# Reading a minibinder's interface with an MmcQ/YjbR protein

The starting design is an 88-residue minibinder that rests its first and third helices against a mostly helical face of an MmcQ/YjbR family DNA-binding protein from Fructilactobacillus lindneri.

Target sequence: MITKKEVLDYVNDAYDTKPAYIFKKFPDYCVLKHTSNGKWYGIIMNVPEVKLGINGTAENYVIDLKVQKELVGLLQSKKGIFPAYHMNKEHWISVDLDIYENFKELKGLIDESYDLTS

Starting binder sequence: QSISDPIIYFYFFVVRLRRAVREKMPESVYDRLRAKALKAFPKASSEERRLMLDVLRKIVHDNRKDPRVARVLRRLLEVMERMERERQ

Structure prediction before any mutation:
Amino acid sequence: MITKKEVLDYVNDAYDTKPAYIFKKFPDYCVLKHTSNGKWYGIIMNVPEVKLGINGTAENYVIDLKVQKELVGLLQSKKGIFPAYHMNKEHWISVDLDIYENFKELKGLIDESYDLTS
Amino acid sequence: QSISDPIIYFYFFVVRLRRAVREKMPESVYDRLRAKALKAFPKASSEERRLMLDVLRKIVHDNRKDPRVARVLRRLLEVMERMERERQ
Repeated sequence: MITKKEVLDYVNDAYDTKPAYIFKKFPDYCVLKHTSNGKWYGIIMNVPEVKLGINGTAENYVIDLKVQKELVGLLQSKKGIFPAYHMNKEHWISVDLDIYENFKELKGLIDESYDLTS
Repeated sequence: QSISDPIIYFYFFVVRLRRAVREKMPESVYDRLRAKALKAFPKASSEERRLMLDVLRKIVHDNRKDPRVARVLRRLLEVMERMERERQ
């Protein structure tokens, strides 16, 4: 289990990113933007389990990340990685923070999204 | 650390290698990061290896305006291409 706080601490330390809470109807949604140009490289959302294909009534935190287009399909076949919930499914994936366990691997995915959106 | 997913492990070290070059770290750091990225390649399936090669080719091309980055990543690509040829 990876927490929203752990992700926010990482992007603050690595990129000086402050989360942007821009969705009035979804006060817990936050956008991760480049400080230099404001382009989005991530969005953290709490999503109902049913929207992820999981049985249950709870909400899971997910992070949407941009990836190489050629890898979207392969990555979605992996445990805890789903088609992007909010962002464009052609270039983005959702990583479920309650399911995905390897934070070092997630940091790698975050870093690539940051670089792809530079 | 154990390799739980070859594609994600590969990405992790390729990204860190590219950044190490941009930060002008010592060549010994590049050598270590290349070696770690290469560990993922033989653990990958045939389709995964093809995708790793295609993605790295795109990354090398996308970084062509930074010759230091392009040179270091191309060296990794050349090793992987040789490894794949020798498997086939």

The binder's I7, I8, Y11, L51 and V55 cover a hydrophobic patch formed by target L71, L74 and L75. Binder R16, R18 and R19 form salt bridges along an acidic stretch, target D111, E112 and D115. All structures and binding outcomes here are computed rather than measured.

## Trial 1: R19L

Binder R19, in helix 1, hydrogen-bonds to target Y15 and forms salt bridges with D111 and D115. Is R19L good or bad for binding?

Neither: predicted binding is about the same, and the starting design remains the running best. The binder adopts a different pose, with L19 against target K104 and K107, which may offset the lost polar contacts.

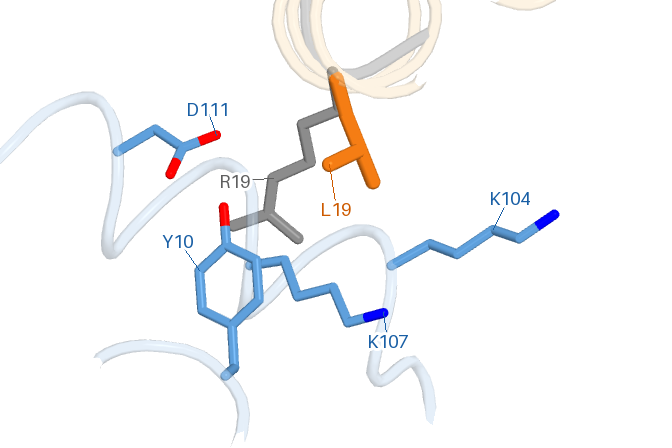
R19L with the old binder overlaid on the new pose, showing the old side chain in gray, the new in orange, and target Y10, K104, K107 and D111 in blue. These views use one predicted model apiece and draw its polar contacts as dashes; only those that persist from model to model count as bonds in the text.

## Trial 2: I8V and V15L

In binder helix 1, I8 touches target L75, K78 and E105, while V15 meets target E112. Which way do I8V and V15L shift affinity?

Downward; predicted affinity drops, and neither is kept. The variant has no reliable pose, so contacts cannot show which substitution is responsible.

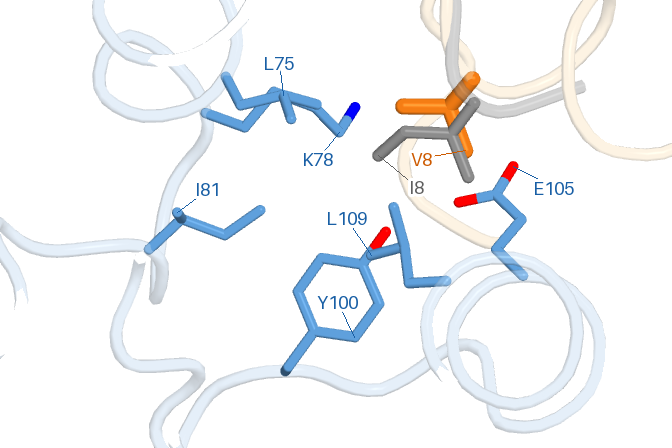
I8V among target L75, K78, I81, Y100, E105 and L109.

## Trial 3: I8Y

Binder I8 lies against target L75, K78 and E105. Does I8Y strengthen the binder's hold?

No, modelled binding weakens, and isoleucine stays. No dependable pose emerges; the larger, more polar tyrosine may fit this partly hydrophobic site poorly.

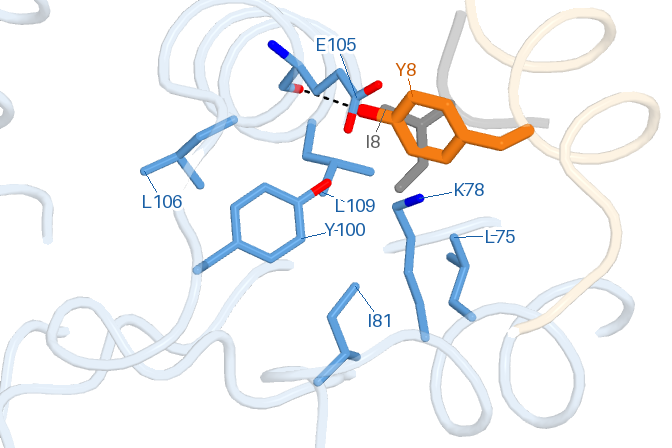
I8Y among target L75, K78, Y100, E105 and L109.

## Trial 4: L51F

Binder L51, in helix 3, rests on target L74. Is L51F good or bad for binding?

Bad, by prediction, so leucine stays. The variant's placement is uncertain, but a rigid ring may be harder to seat here than leucine.

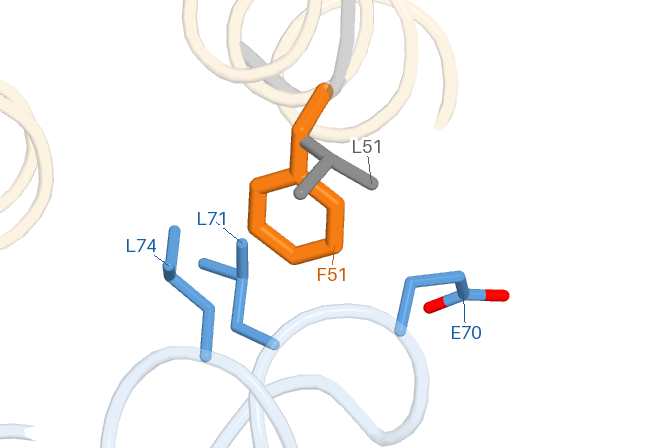
L51F overlaid on the earlier pose, beside target E70, L71 and L74.

## Trial 5: I7W

Binder I7, in helix 1, also contacts target L74. In which direction does I7W move affinity?

Sharply downward in the prediction, and it is discarded. The binder finds no convincing pose, perhaps because tryptophan is too bulky for the leucine patch.

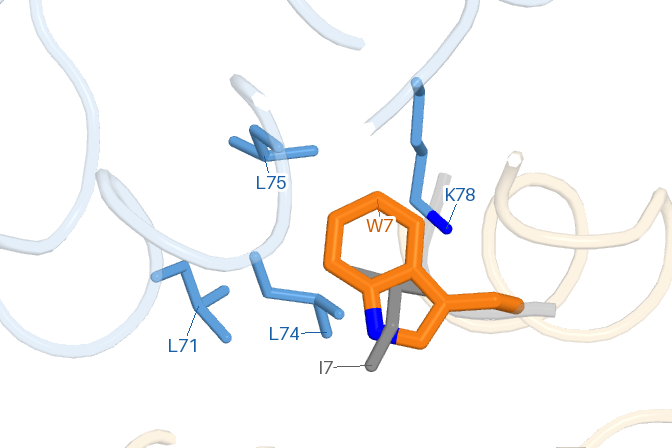
I7W overlaid on the earlier pose, beside target L71, L74, L75 and K78.

## Trial 6: F12M

Binder F12, in helix 1, lies over target K104 and G108. Does F12M tighten binding?

No, predicted binding stays roughly level, and F12 remains. Methionine reaches the same residues, suggesting that its flexible chain can stand in for the ring. Elsewhere, new hydrogen bonds appear while binder R16 loses its salt bridge to target D111.

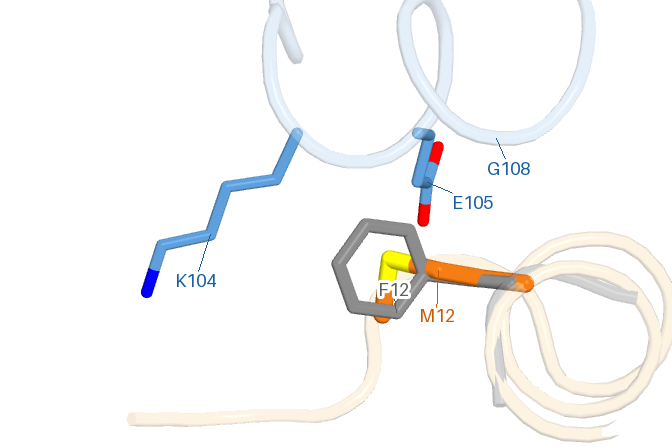
F12M beside target K104, E105 and G108.

## Trial 7: Y11F and K58R

Binder Y11, in helix 1, contacts target Q68, L71 and E112; binder K58, in helix 3, grazes target Q68 and E70. Are Y11F and K58R good or bad for binding?

Good: predicted binding improves greatly, and this becomes the running best. F11 keeps only target L71, while R58 forms a salt bridge with target E70 despite the like charge of K69 nearby. The backbone of binder S4 and D5 also hydrogen-bonds to target E105. Shedding a hydroxyl beside leucine and gaining a charge pair could both help, but their effects cannot be separated.

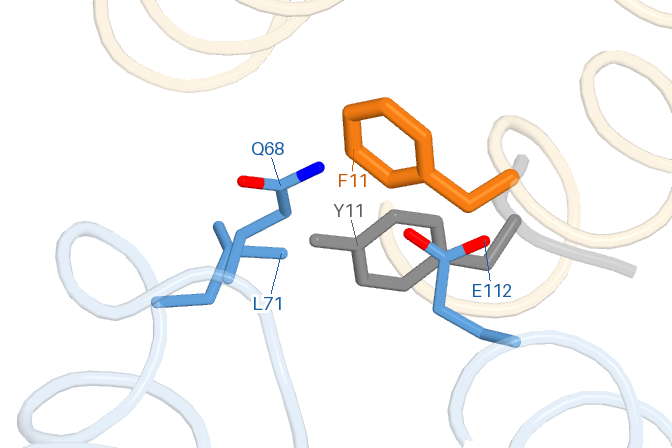
Y11F beside target Q68, L71 and E112.

## Trial 8: I3P

In the running best, I3 of the binder's opening loop leans on target K104 and E105. Which way does I3P shift affinity?

Steeply downward, as computed, so I3 stays. Proline only brushes target N102 and E105, and hydrogen bonds from binder Q1 and S4 to the target disappear. Its constrained backbone probably keeps the loop from following the surface.

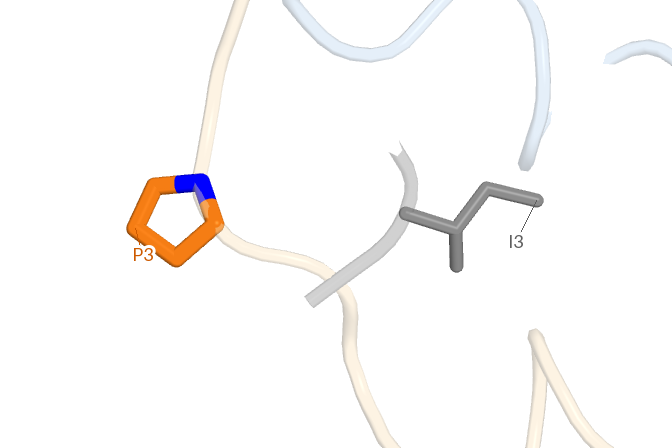
I3P, with the old binder overlaid on the new pose.

## Trial 9: D54K

Binder D54, in helix 3, has no lasting target contact. Does D54K strengthen the binder's hold?

Yes, predicted binding strengthens, and K54 joins the running best. Both it and binder V55 now touch target E70. No salt bridge is seen from K54, but replacing a negative charge near that glutamate plausibly relieves repulsion.

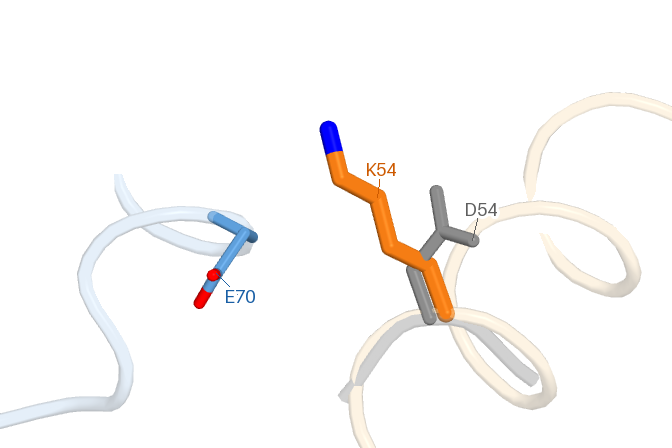
D54K beside target E70.

## Trial 10: F12L

Binder F12 still covers target K104 and G108. Is F12L good or bad for binding?

Bad: expected affinity falls, and F12 stays. Leucine touches the same residues, but binder I7 loses target L71 while binder Y9 gains K104 and E105 on the target. Since methionine is tolerated, reach or shape may matter more than aromaticity.

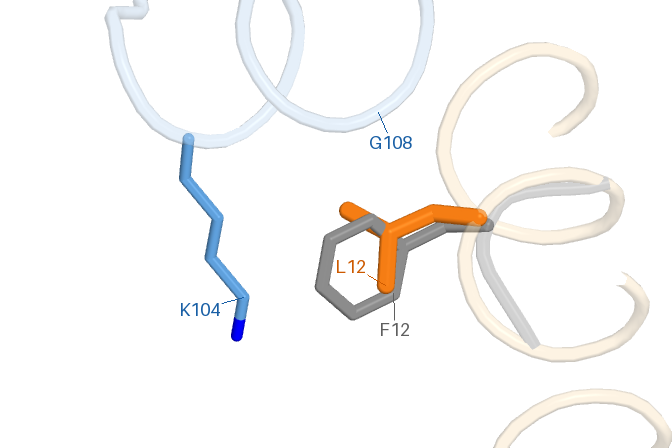
F12L beside target K104 and G108.

## Trial 11: I8V and V15L

Binder I8 now contacts target L75, E105 and L109, and binder V15 still meets target E112. Which way do I8V and V15L move affinity in this background?

Far downward, by prediction; both are dropped. The pose shifts, moving V8 to target L74 and K78 and L15 to target G108, and binder R16 loses its salt bridge. Shrinking one side chain while enlarging another may unseat helix 1.

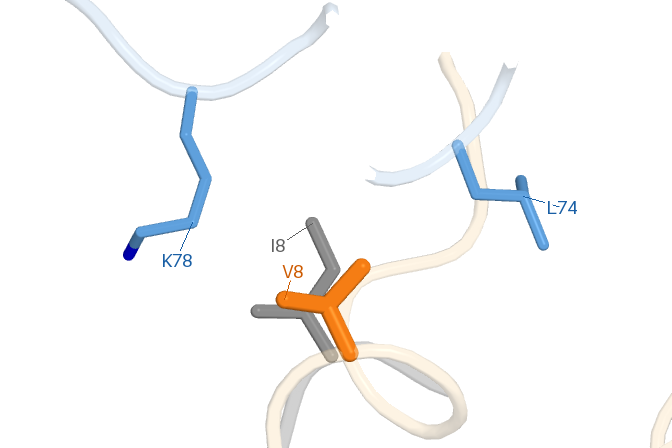
I8V near target L74 and K78, with the old binder overlaid on the new pose.

## Trial 12: S4Q and R19F

The backbone of binder loop residue S4 hydrogen-bonds to target E105, while binder R19 engages target Y15, D115 and the D111 backbone. Do S4Q and R19F strengthen binding?

No, modelled binding is about unchanged, and neither is kept. Q4 retains the backbone bond, which needs no particular side chain. F19 rests against target D115, and binder R22 takes over the salt bridge, possibly compensating.

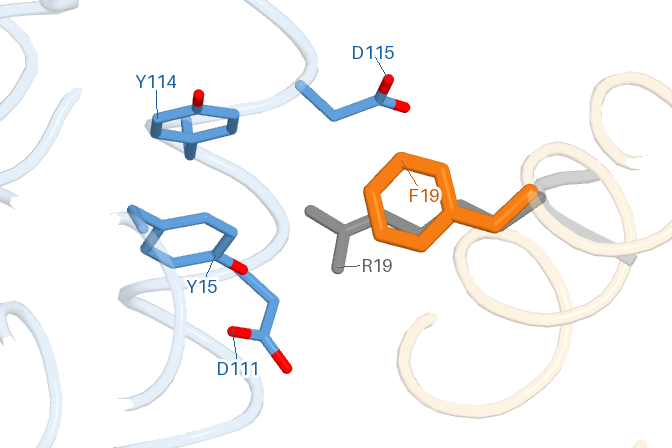
R19F beside target Y15, D111, Y114 and D115.

## Trial 13: R18K and R19Q

Binder R18, in helix 1, now lacks a steady partner, while R19 holds target Y15, D111 and D115. Are R18K and R19Q good or bad for binding?

Very bad, as predicted here, and the running best stands. Q19 makes no stable contact, and in a shifted pose K18 reaches target Q68 and E70. Binder D5, I7 and F12 lose contacts, suggesting that the new salt bridge cannot repay the displacement.

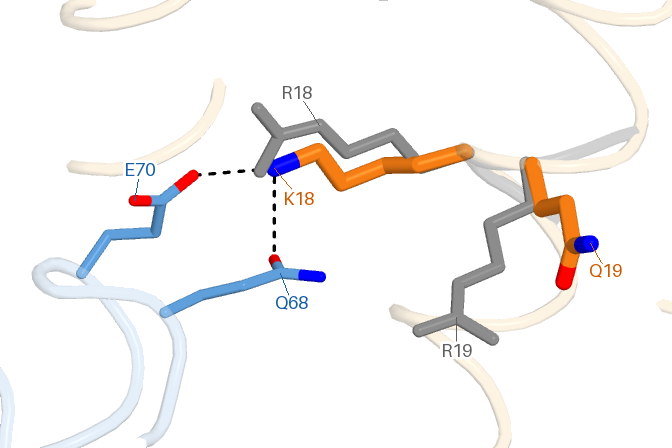
R18K and R19Q with target Q68 and E70, the old binder overlaid on the new pose.

## Trial 14: R18K and I59M

Binder R18 remains unpartnered, and I59, in helix 3, only skims target Q68. In which direction do R18K and I59M shift affinity?

Upward; predicted affinity rises, and both enter the running best. K18 merely grazes target D115, and M59 target Q68. Binder L51 gains contact with target E70, but the contacts do not clearly explain the improvement.

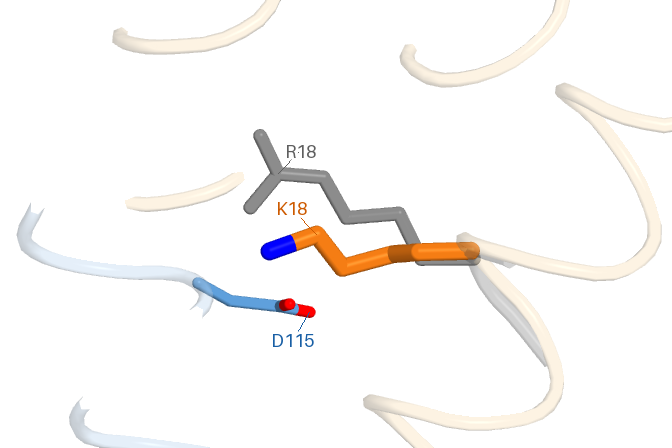
R18K beside target D115.

## Trial 15: I8V and R19Q

Binder I8 sits against target E105 and L109, and binder R19 still engages target Y15, D111 and D115. Do I8V and R19Q tighten the binder's hold?

No, computed binding is much weaker, and neither is kept. V8 loses target L109, Q19 scarcely reaches target Y15, and binder I3 loses its packing. New salt bridges from binder K18 and R22 to target D115 apparently cannot make up the difference.

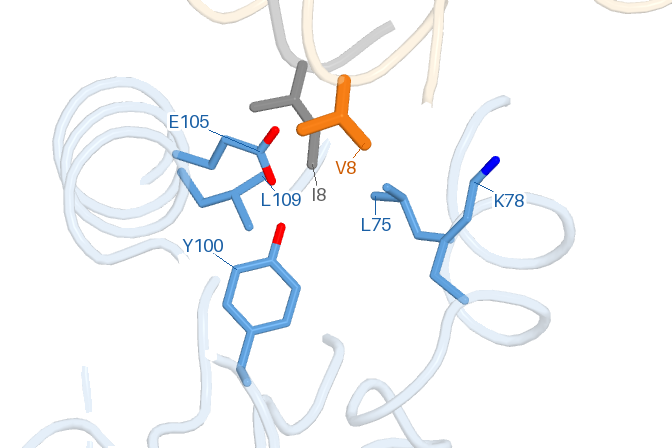
I8V among target L75, K78, Y100, E105 and L109.

## Trial 16: I7V and I8V

Binder I7 touches target L71 and L74, and binder I8 touches target E105 and L109. Are I7V and I8V good or bad for binding?

Bad: predicted affinity falls greatly, so both isoleucines stay. V7 loses target L71, V8 loses target L109, and binder L51 and V55 part from target E70. Valine, one carbon smaller, probably leaves the interface underfilled.

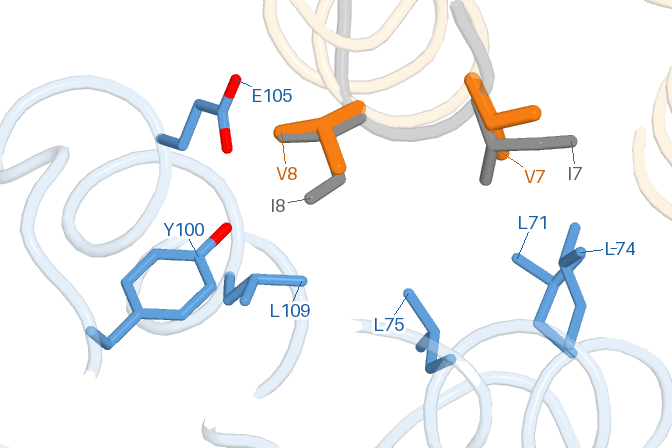
I7V and I8V among target L71, L74, L75, Y100, E105 and L109.

## The final design and what the target wants

The overall best carries Y11F, R18K, D54K, K58R and I59M. It is predicted to bind far better than the start, with a confidently modelled interface.

Final binder sequence: QSISDPIIYFFFFVVRLKRAVREKMPESVYDRLRAKALKAFPKASSEERRLMLKVLRRMVHDNRKDPRVARVLRRLLEVMERMERERQ

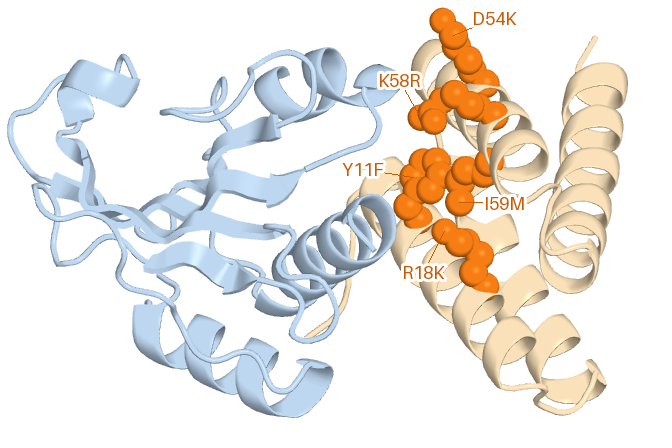
The final complex, with the target pale blue, the binder pale orange and the changed side chains as orange spheres.

The predictions favor closely fitted hydrophobic side chains: binder I7, F11, L51 and V55 over the patch at target L71 and L74, and binder I8 reaching target L109. Binder position 12, over target K104 and G108, suits phenylalanine and tolerates methionine better than leucine.

Around that core, they favor positive residues at binder positions 54 and 58 facing target E70, though R58 is tested only alongside F11. They also favor an opening loop that keeps I3 and offers backbone hydrogen bonds to target E105. Binder R16 and R19 pair with target D111 and D115; position 19 tolerates leucine or phenylalanine, with rearranged contacts.

The predictions argue against large aromatics at binder positions 7, 8 and 51, and against proline at 3. Every variant containing I7V, I8V, V15L or R19Q also fares worse, although none of these is tested alone.